Q: How does a small, soluble protein grip a surface made mostly of aromatic and aliphatic side chains, with a few lysines among them? That is the problem posed by this site on a ligand-binding SRPBCC domain-containing protein from Solitalea.

The target: MRIYITTKINQKPDRVFSLFNKELFLALVPPGLKVQLLRFDGCKTGDEVHLLIKFPFAEQKWFSKITAHSFSDSNYSFIDEGIELPFFIKQWKHIHTVKSGESDNCSEIIDDISFESGSIIIGWLVYPFLYFTFLYRRPIYKQFLDV

The starting 94-residue minibinder: MDEVVEFLLFLVFSVKDPEARKLLIEAIRILADITDENEEEVFKEIRELIRELSGEDNLAIKLWLEHLLANFESMDEDEKEELREKFREALERI

Predicted starting complex, target first:
């Protein structure tokens, strides 16, 4: 299953990517989820991000590792892949891109997500939940980055 | 616990707004009793609940319900029966 979301930002790519930090990451957590950030290394190959998602009756791990990155003046890209995932996700790959937009002073943020669920039925229920969770990032990106 | 049931519980308890949570639980309850004979009435009821969901904070739940109705119409009878059973089981745990 794939989710592909583009967000336009009125800032240069290097400025936008300089704000891809722990503070932005925590701001992107959807409302209604309780999370504990256990580890946040950064966006370079070998870096890890460890979240603990707290449900009323269980805790779920979302541990990911940056498996590749490519940084240039006008195109920043990194890939996170799931090491240990919530029960409803069996595989996770998220390609993050910040690149030049229509002009030098504009950027596009691309969230390109591939994931697998345990069955067709759980996939049908999980896909729209994840899609709208990541779509919710768009106004938060603009709030943080379009300043 | 079954992964579908566990996901439904996760979704319900992720909703912060108590009124939106009540509407989501009611939608799950109505869908748990859906049959071929009442399908159109059930969809009308769910769409009315969707209209009661207001505000930007409830947009994700609203769109989730709309997507669920669309997917339900395209499911085969075995898939529909499995969903009804799992929705009933989730309601017993709420």
């Amino acid at each position: 299953m794939r989710i592909y979301i583009t967000t336009k930002i009125n800032q240069k790519p290097d400025r936008v990517f300089s704000l891809f930090n722990k503070e932005l990451f925590l701001a992107l957590v959807p409302p209604g989820l309780k999370v504990q950030l256990l580890r946040f290394d950064g966006c370079k190959t070998g870096d890890e991000v460890h979240l603990l998602i707290k449900f009323p009756f269980a805790e779920q791990k979302w541990f990911s590792k940056i498996t590749a990155h490519s940084f240039s003046d006008s195109n920043y890209s990194f890939i996170d892949e799931g090491i240990e995932l919530p029960f409803f996700i069996k595989q996770w790959k998220h390609i993050h891109t910040v690149k030049s937009g229509e002009s030098d002073n504009c950027s596009e943020i691309i969230d390109d997500i591939s994931f697998e669920s345990g069955s067709i039925i759980i996939g049908w229920l999980v896909y729209p939940f994840l899609y709208f969770t990541f779509l919710y990032r768009r106004p938060i990106y603009k709030q943080f980055l379009d300043v | 616990m079954d992964e579908v049931v566990e996901f439904l519980l996760f979704l319900v308890f992720s909703v912060k707004d108590p009124e939106a949570r009540k509407l989501l639980i009611e939608a799950i309850r109505i869908l748990a009793d859906i049959t071929d004979e009442n399908e159109e009435e059930v969809f009308k009821e769910i769409r009315e609940l969707i209209r009661e969901l207001s505000g930007e904070d409830n947009l994700a739940i609203k769109l989730w319900l709309e997507h669920l109705l669309a997917n339900f119409e395209s499911m085969d009878e075995d898939e529909k029966e499995e969903l009804r059973e799992k929705f009933r089981e989730a309601l017993e745990r709420i």

A: Oily surfaces generally call for a partner of matching shape, and charges need water or an opposite charge. The starting binder meets the site with helices 1, 4 and 5. All structures and binding effects here are predicted, not measured. Each mutant is compared with the parent sequence, meaning the best design so far.

Q: Binder Val4, in helix 1, rests on target Ile121 and Ile122. What does V4L do?

A: It is strongly disfavored by the calculation, and no reliable pose emerges. Leucine is just as oily, so its extra reach or different branching may be the trouble.

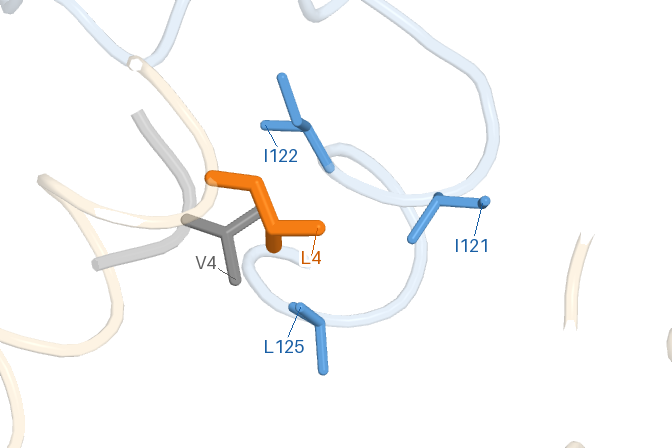
V4L beside target Ile121, Ile122 and Leu125, with the old side chain gray, the new one orange and target residues blue. These views use one predicted model apiece and draw its polar contacts as dashes; a bond that most other predictions lack is treated as absent in the text.

Q: In the same helix, Glu3 forms a salt bridge with target Lys90, and Leu11 touches target Phe129. What about E3D+L11S?

A: The mutant underperforms badly in silico, and its placement is uncertain. A shorter acid might miss the lysine, and serine gives up nonpolar surface, but either edit could be responsible.

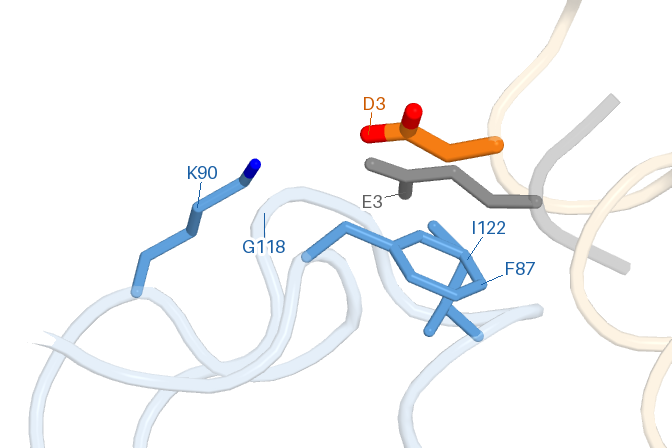
E3D with target Phe87, Lys90, Gly118 and Ile122.

Q: Leu68, in binder helix 4, only grazes target Leu125. How does L68F fare?

A: The calculation sees little difference, so Leu68 stays. The ring does settle against Leu125, but added contact need not improve a design.

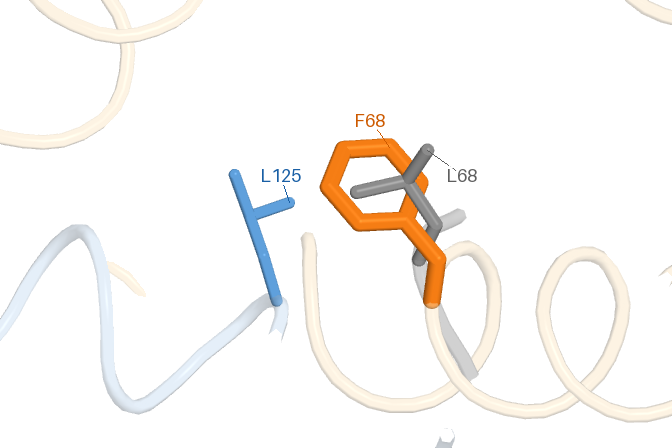
L68F next to target Leu125.

Q: What if E3M replaces the binder's salt bridge partner for target Lys90?

A: The calculation heavily disfavors it and finds no dependable pose. Methionine offers length without charge, which suggests that length alone is insufficient.

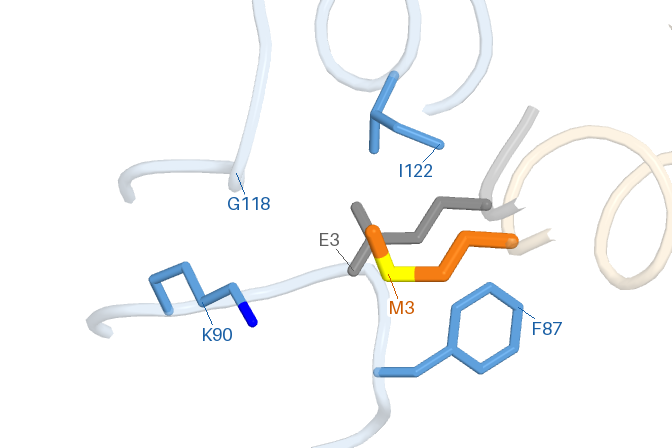
E3M with target Phe87, Lys90, Gly118 and Ile122.

Q: Binder Glu82, in helix 5, lies against target Ile121. And E82L?

A: It underperforms in silico. Leucine still touches Ile121, so the contacts don't explain the loss.

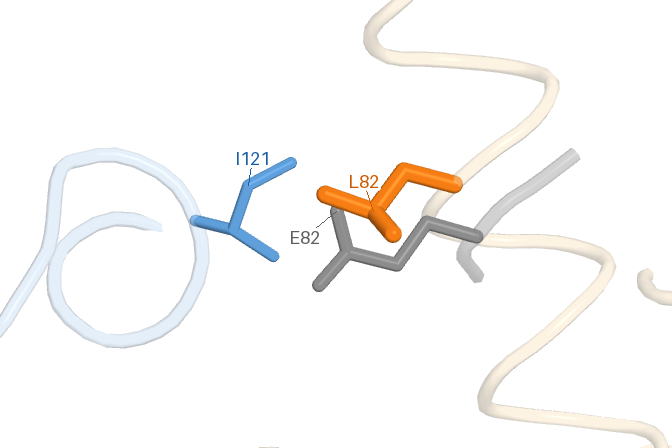
E82L beside target Ile121.

Q: E3A trims the glutamate that pairs with target Lys90 to a methyl group. What follows?

A: Another large drop in silico, with no trustworthy pose. Methionine and alanine both remove the charge, so the salt bridge probably helps position helix 1.

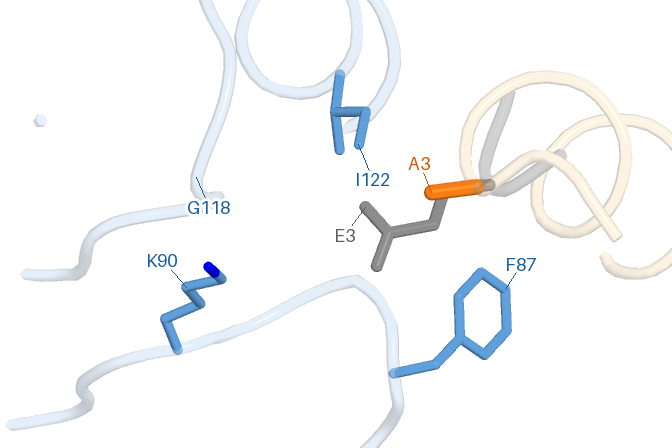
E3A with target Phe87, Lys90, Gly118 and Ile122.

Q: Binder Glu6 touches target Phe87, while Phe7 nestles among target Phe87, Phe88, Ile122, Leu125, Val126 and Phe129. What happens with E6I+F7D?

A: The pair is sharply disfavored by the calculation, leaving the pose unresolved. Burying aspartate in that oily pocket would be costly, though its effect cannot be separated from the isoleucine's.

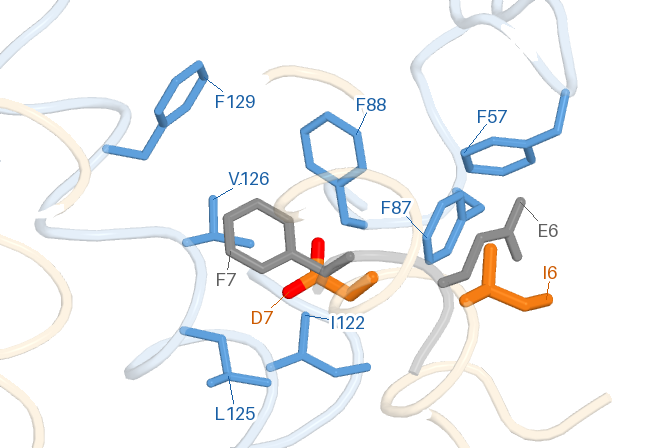
E6I+F7D amid target Phe57, Phe87, Phe88, Ile122, Leu125, Val126 and Phe129.

Q: And F7I, putting an aliphatic side chain where the ring meets that pocket?

A: It underperforms by a wide margin in silico, again without a settled pose. Hydrophobicity alone seems inadequate, perhaps because isoleucine cannot span the pocket as a flat ring does.

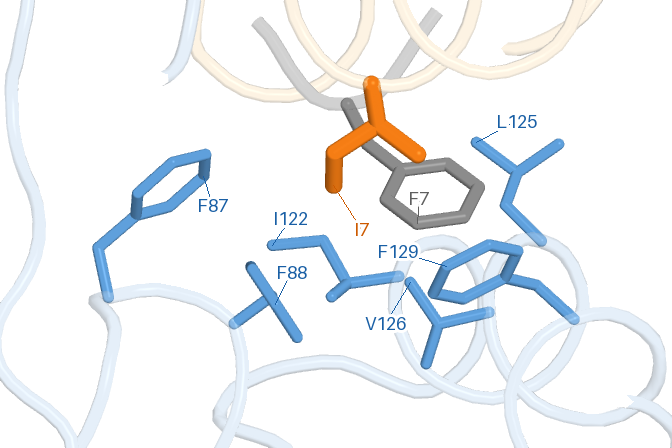
F7I among target Phe87, Phe88, Ile122, Leu125, Val126 and Phe129.

Q: F7W puts a larger ring in Phe7's pocket. What is the result?

A: The calculation disfavors it, though less severely. Tryptophan keeps the pocket contacts except target Ile122. Binder His67 gains target Tyr127, Glu79 moves from target Ile121 to Trp124, and Asn71 loses Trp124. The bulkier ring may nudge the whole binder.

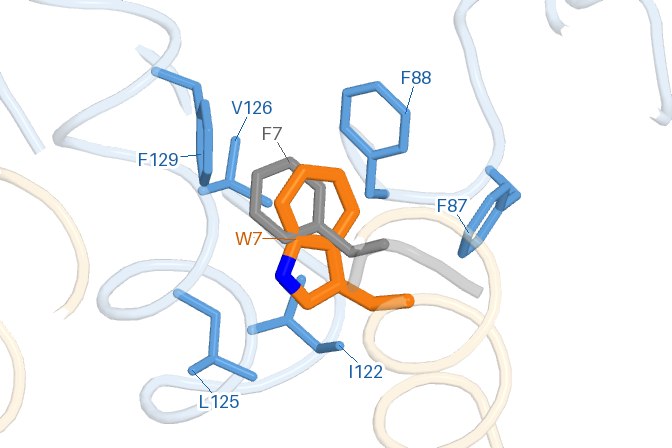
F7W among target Phe87, Phe88, Ile122, Leu125, Val126 and Phe129.

Q: F7I+L11I changes both the pocket residue and the leucine touching target Phe129. How does it compare?

A: It underperforms the parent sequence in silico. The loss is smaller than with F7I alone, but neither has a reliable pose to show why.

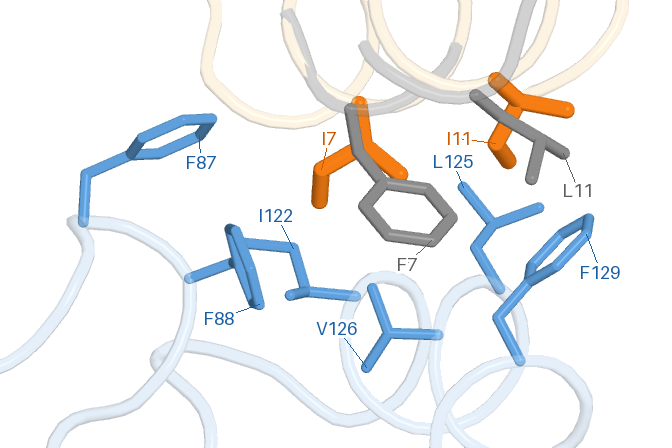
F7I+L11I with target Phe87, Phe88, Ile122, Leu125, Val126 and Phe129.

Q: What about E6D, shortening the binder acid that leans on target Phe87?

A: It is effectively a tie in silico, and Glu6 remains. Aspartate also reaches Phe87, so length appears to matter little here.

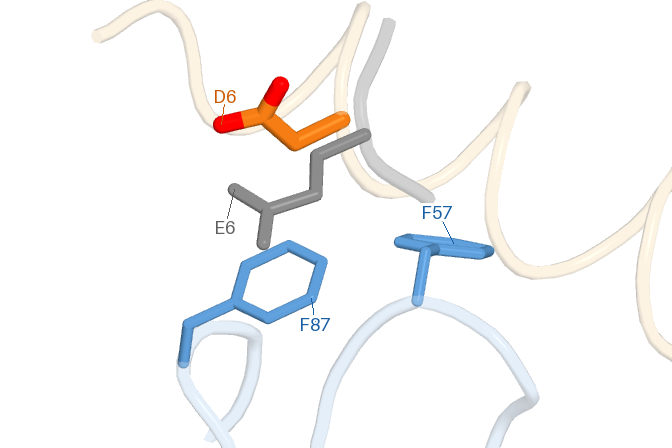
E6D near target Phe57 and Phe87.

Q: Binder Phe10, in helix 1, contacts target Phe55, Phe88 and Phe129. What does F10W give?

A: A mutant disfavored by the calculation. Tryptophan holds Phe55 and Phe129 but loses Phe88, while binder Leu59 and Ala60 pick up target Phe132. The larger ring plausibly sits less well in this aromatic cluster.

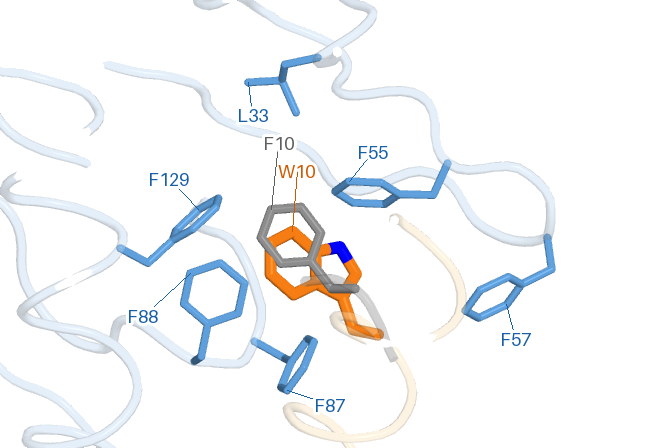
F10W with target Leu33, Phe55, Phe57, Phe87, Phe88 and Phe129.

Q: Lys16, in a binder loop, just brushes target Gly32. What about reversing its charge with K16E?

A: This is strongly favored by the calculation and becomes the parent sequence. Glutamate rests against target Pro56. Target Lys34 is nearby, so relief of like-charge repulsion may contribute, although no new salt bridge is predicted.

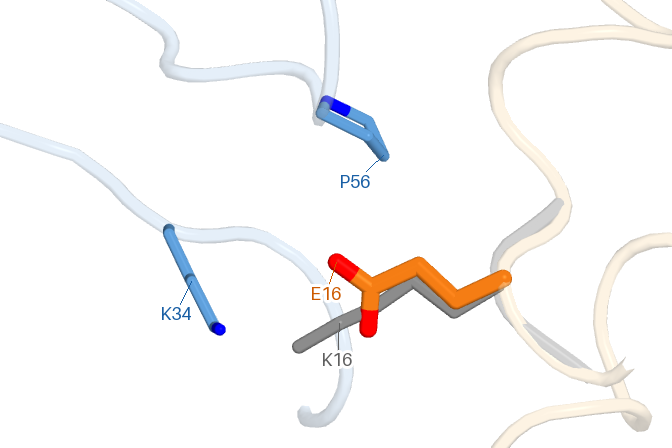
K16E near target Lys34 and Pro56, with the old binder laid onto the new pose.

Q: On that parent sequence, Val4 still meets target Ile121 and Ile122. How does V4I do?

A: It comes out level in silico, so valine is kept. Isoleucine preserves both contacts. Unlike leucine, it shares valine's branching near the backbone, which may suit this spot, though V4L was made on an earlier parent sequence.

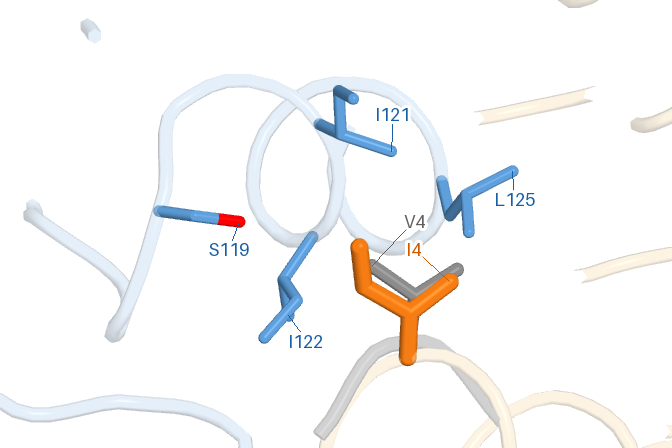
V4I beside target Ser119, Ile121, Ile122 and Leu125.

Q: Glu79, in binder helix 5, touches target Ile121. And E79N?

A: It outperforms in silico and is carried forward. Asparagine keeps that contact, and binder Leu83 gains target Leu125. A shorter, neutral side chain may let the helix settle closer to the oily surface.

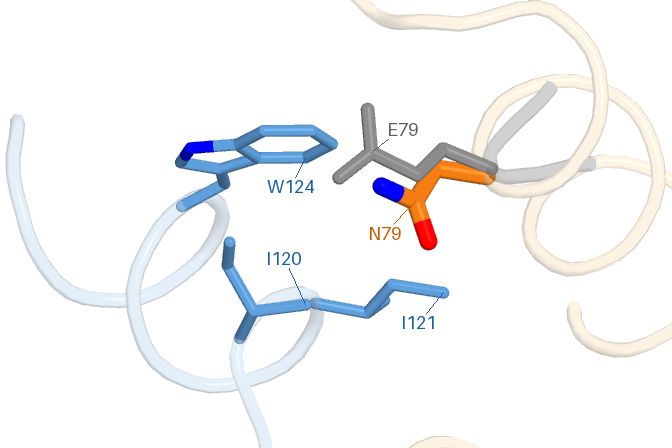
E79N with target Ile120, Ile121 and Trp124.

Q: Ser14, in binder helix 1, skims target Phe55 and Pro56. Trp64, in helix 4, hydrogen-bonds to the backbone of target Leu125 and presses on Leu125, Pro128 and Phe129. What does S14M+W64Y do?

A: The calculation favors it, and both edits join the parent sequence. Met14 reaches target Gly32, Leu33 and Phe129. Tyr64 retains the hydrogen bond and the Pro128 and Phe129 contacts, but no longer packs against Leu125.

Helix 1 adjusts too: Met1 gains target Phe57, Phe7 gains target Ile122, Glu3 trades Ile122 for target Phe87, and Phe10 loses target Gln60 and Phe87. Methionine may fill space that serine left empty, but neither edit can be credited alone.

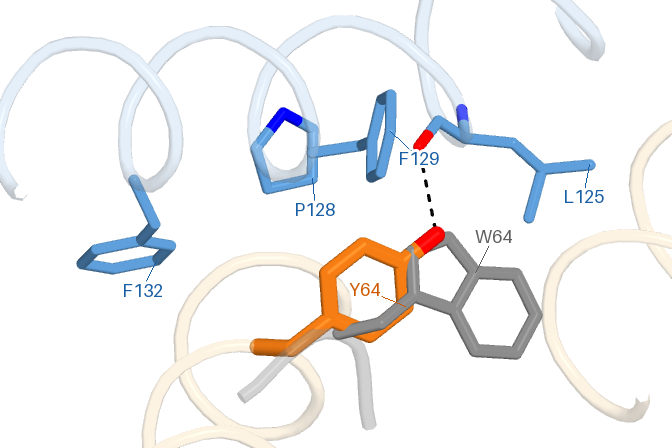
W64Y with target Leu125, Pro128, Phe129 and Phe132.

Q: Binder Glu73 sits in a loop with no persistent target contact. What about E73K?

A: The calculation is indifferent, and Glu73 stays. Lysine makes no lasting contact either, so this charge is probably too remote to matter.

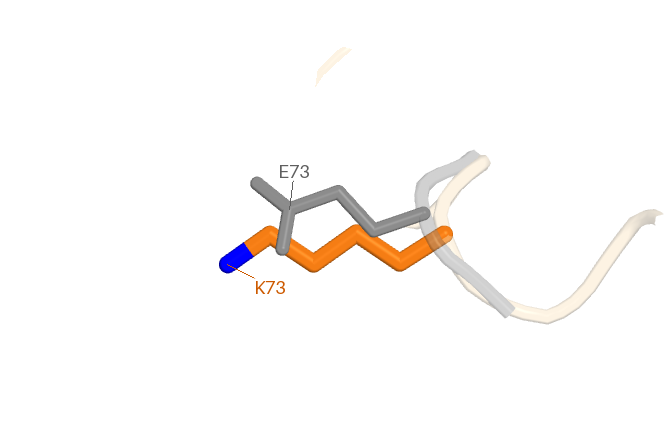
E73K, with no target residue close enough to be drawn.

Q: In helix 1, Val4 lies on target Ile121 and Ile122, and Phe13 on target Pro56. How does V4A+F13D fare?

A: It underperforms in silico. Ala4 only grazes target Ile121, Ile122 and Leu125, while Asp13 still touches Pro56. Binder Phe7 loses Ile122, Leu31 loses target Trp124, and Leu68 loses its backbone hydrogen bond to Trp124. Binder Glu3, Leu11 and Asn71 gain target Ile122, Phe129 and Trp124, respectively. Both edits remove nonpolar surface, so either could be the cause.

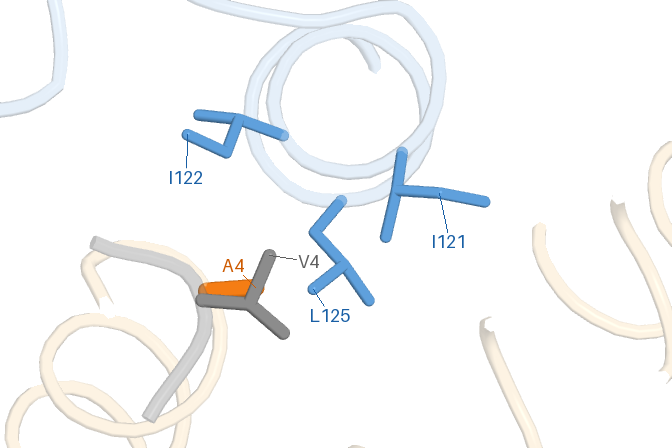
V4A beside target Ile121, Ile122 and Leu125.

Q: Which design is best overall?

A: The one carrying S14M+K16E+W64Y+E79N. It far outperforms the start in silico, with a confidently predicted interface.

Its sequence: MDEVVEFLLFLVFMVEDPEARKLLIEAIRILADITDENEEEVFKEIRELIRELSGEDNLAIKLYLEHLLANFESMDEDNKEELREKFREALERI

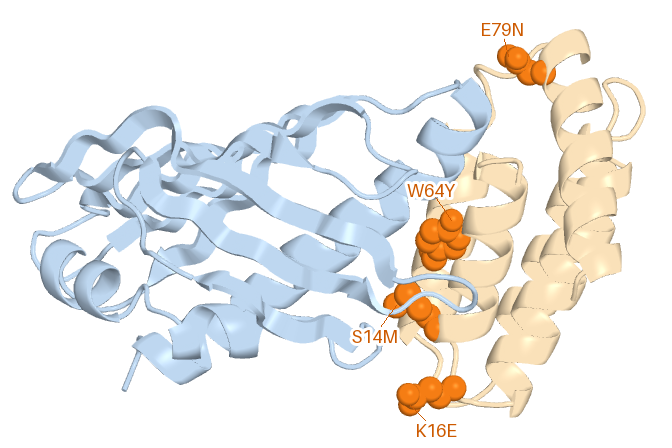
The final complex, target pale blue and binder pale orange, with side chains that differ from the start as orange spheres.

Q: What does this target want from a binder?

A: The predictions favor a closely fitted nonpolar face on helix 1: Phe7 in the pocket lined by target Phe87, Phe88, Ile122, Leu125, Val126 and Phe129, Phe10 against target Phe55 and Phe129, and valine or isoleucine at position 4. Beside these, they favor Glu3 paired with target Lys90, glutamate over lysine at 16, and neutral asparagine over glutamate at 79. Met14 and Tyr64 are favored as a pair, one adding packing and the other keeping the hydrogen bond to target Leu125. In the final model, binder Leu31, Leu68, Phe72, Met75 and Leu83 also surround target Trp124.

The predictions argue against removing the charge at 3, leucine at 4 or 82, isoleucine at 7, and tryptophan at 7 or 10. Even on this oily site, they favor matching shape and well-placed charge over simply adding hydrophobic bulk.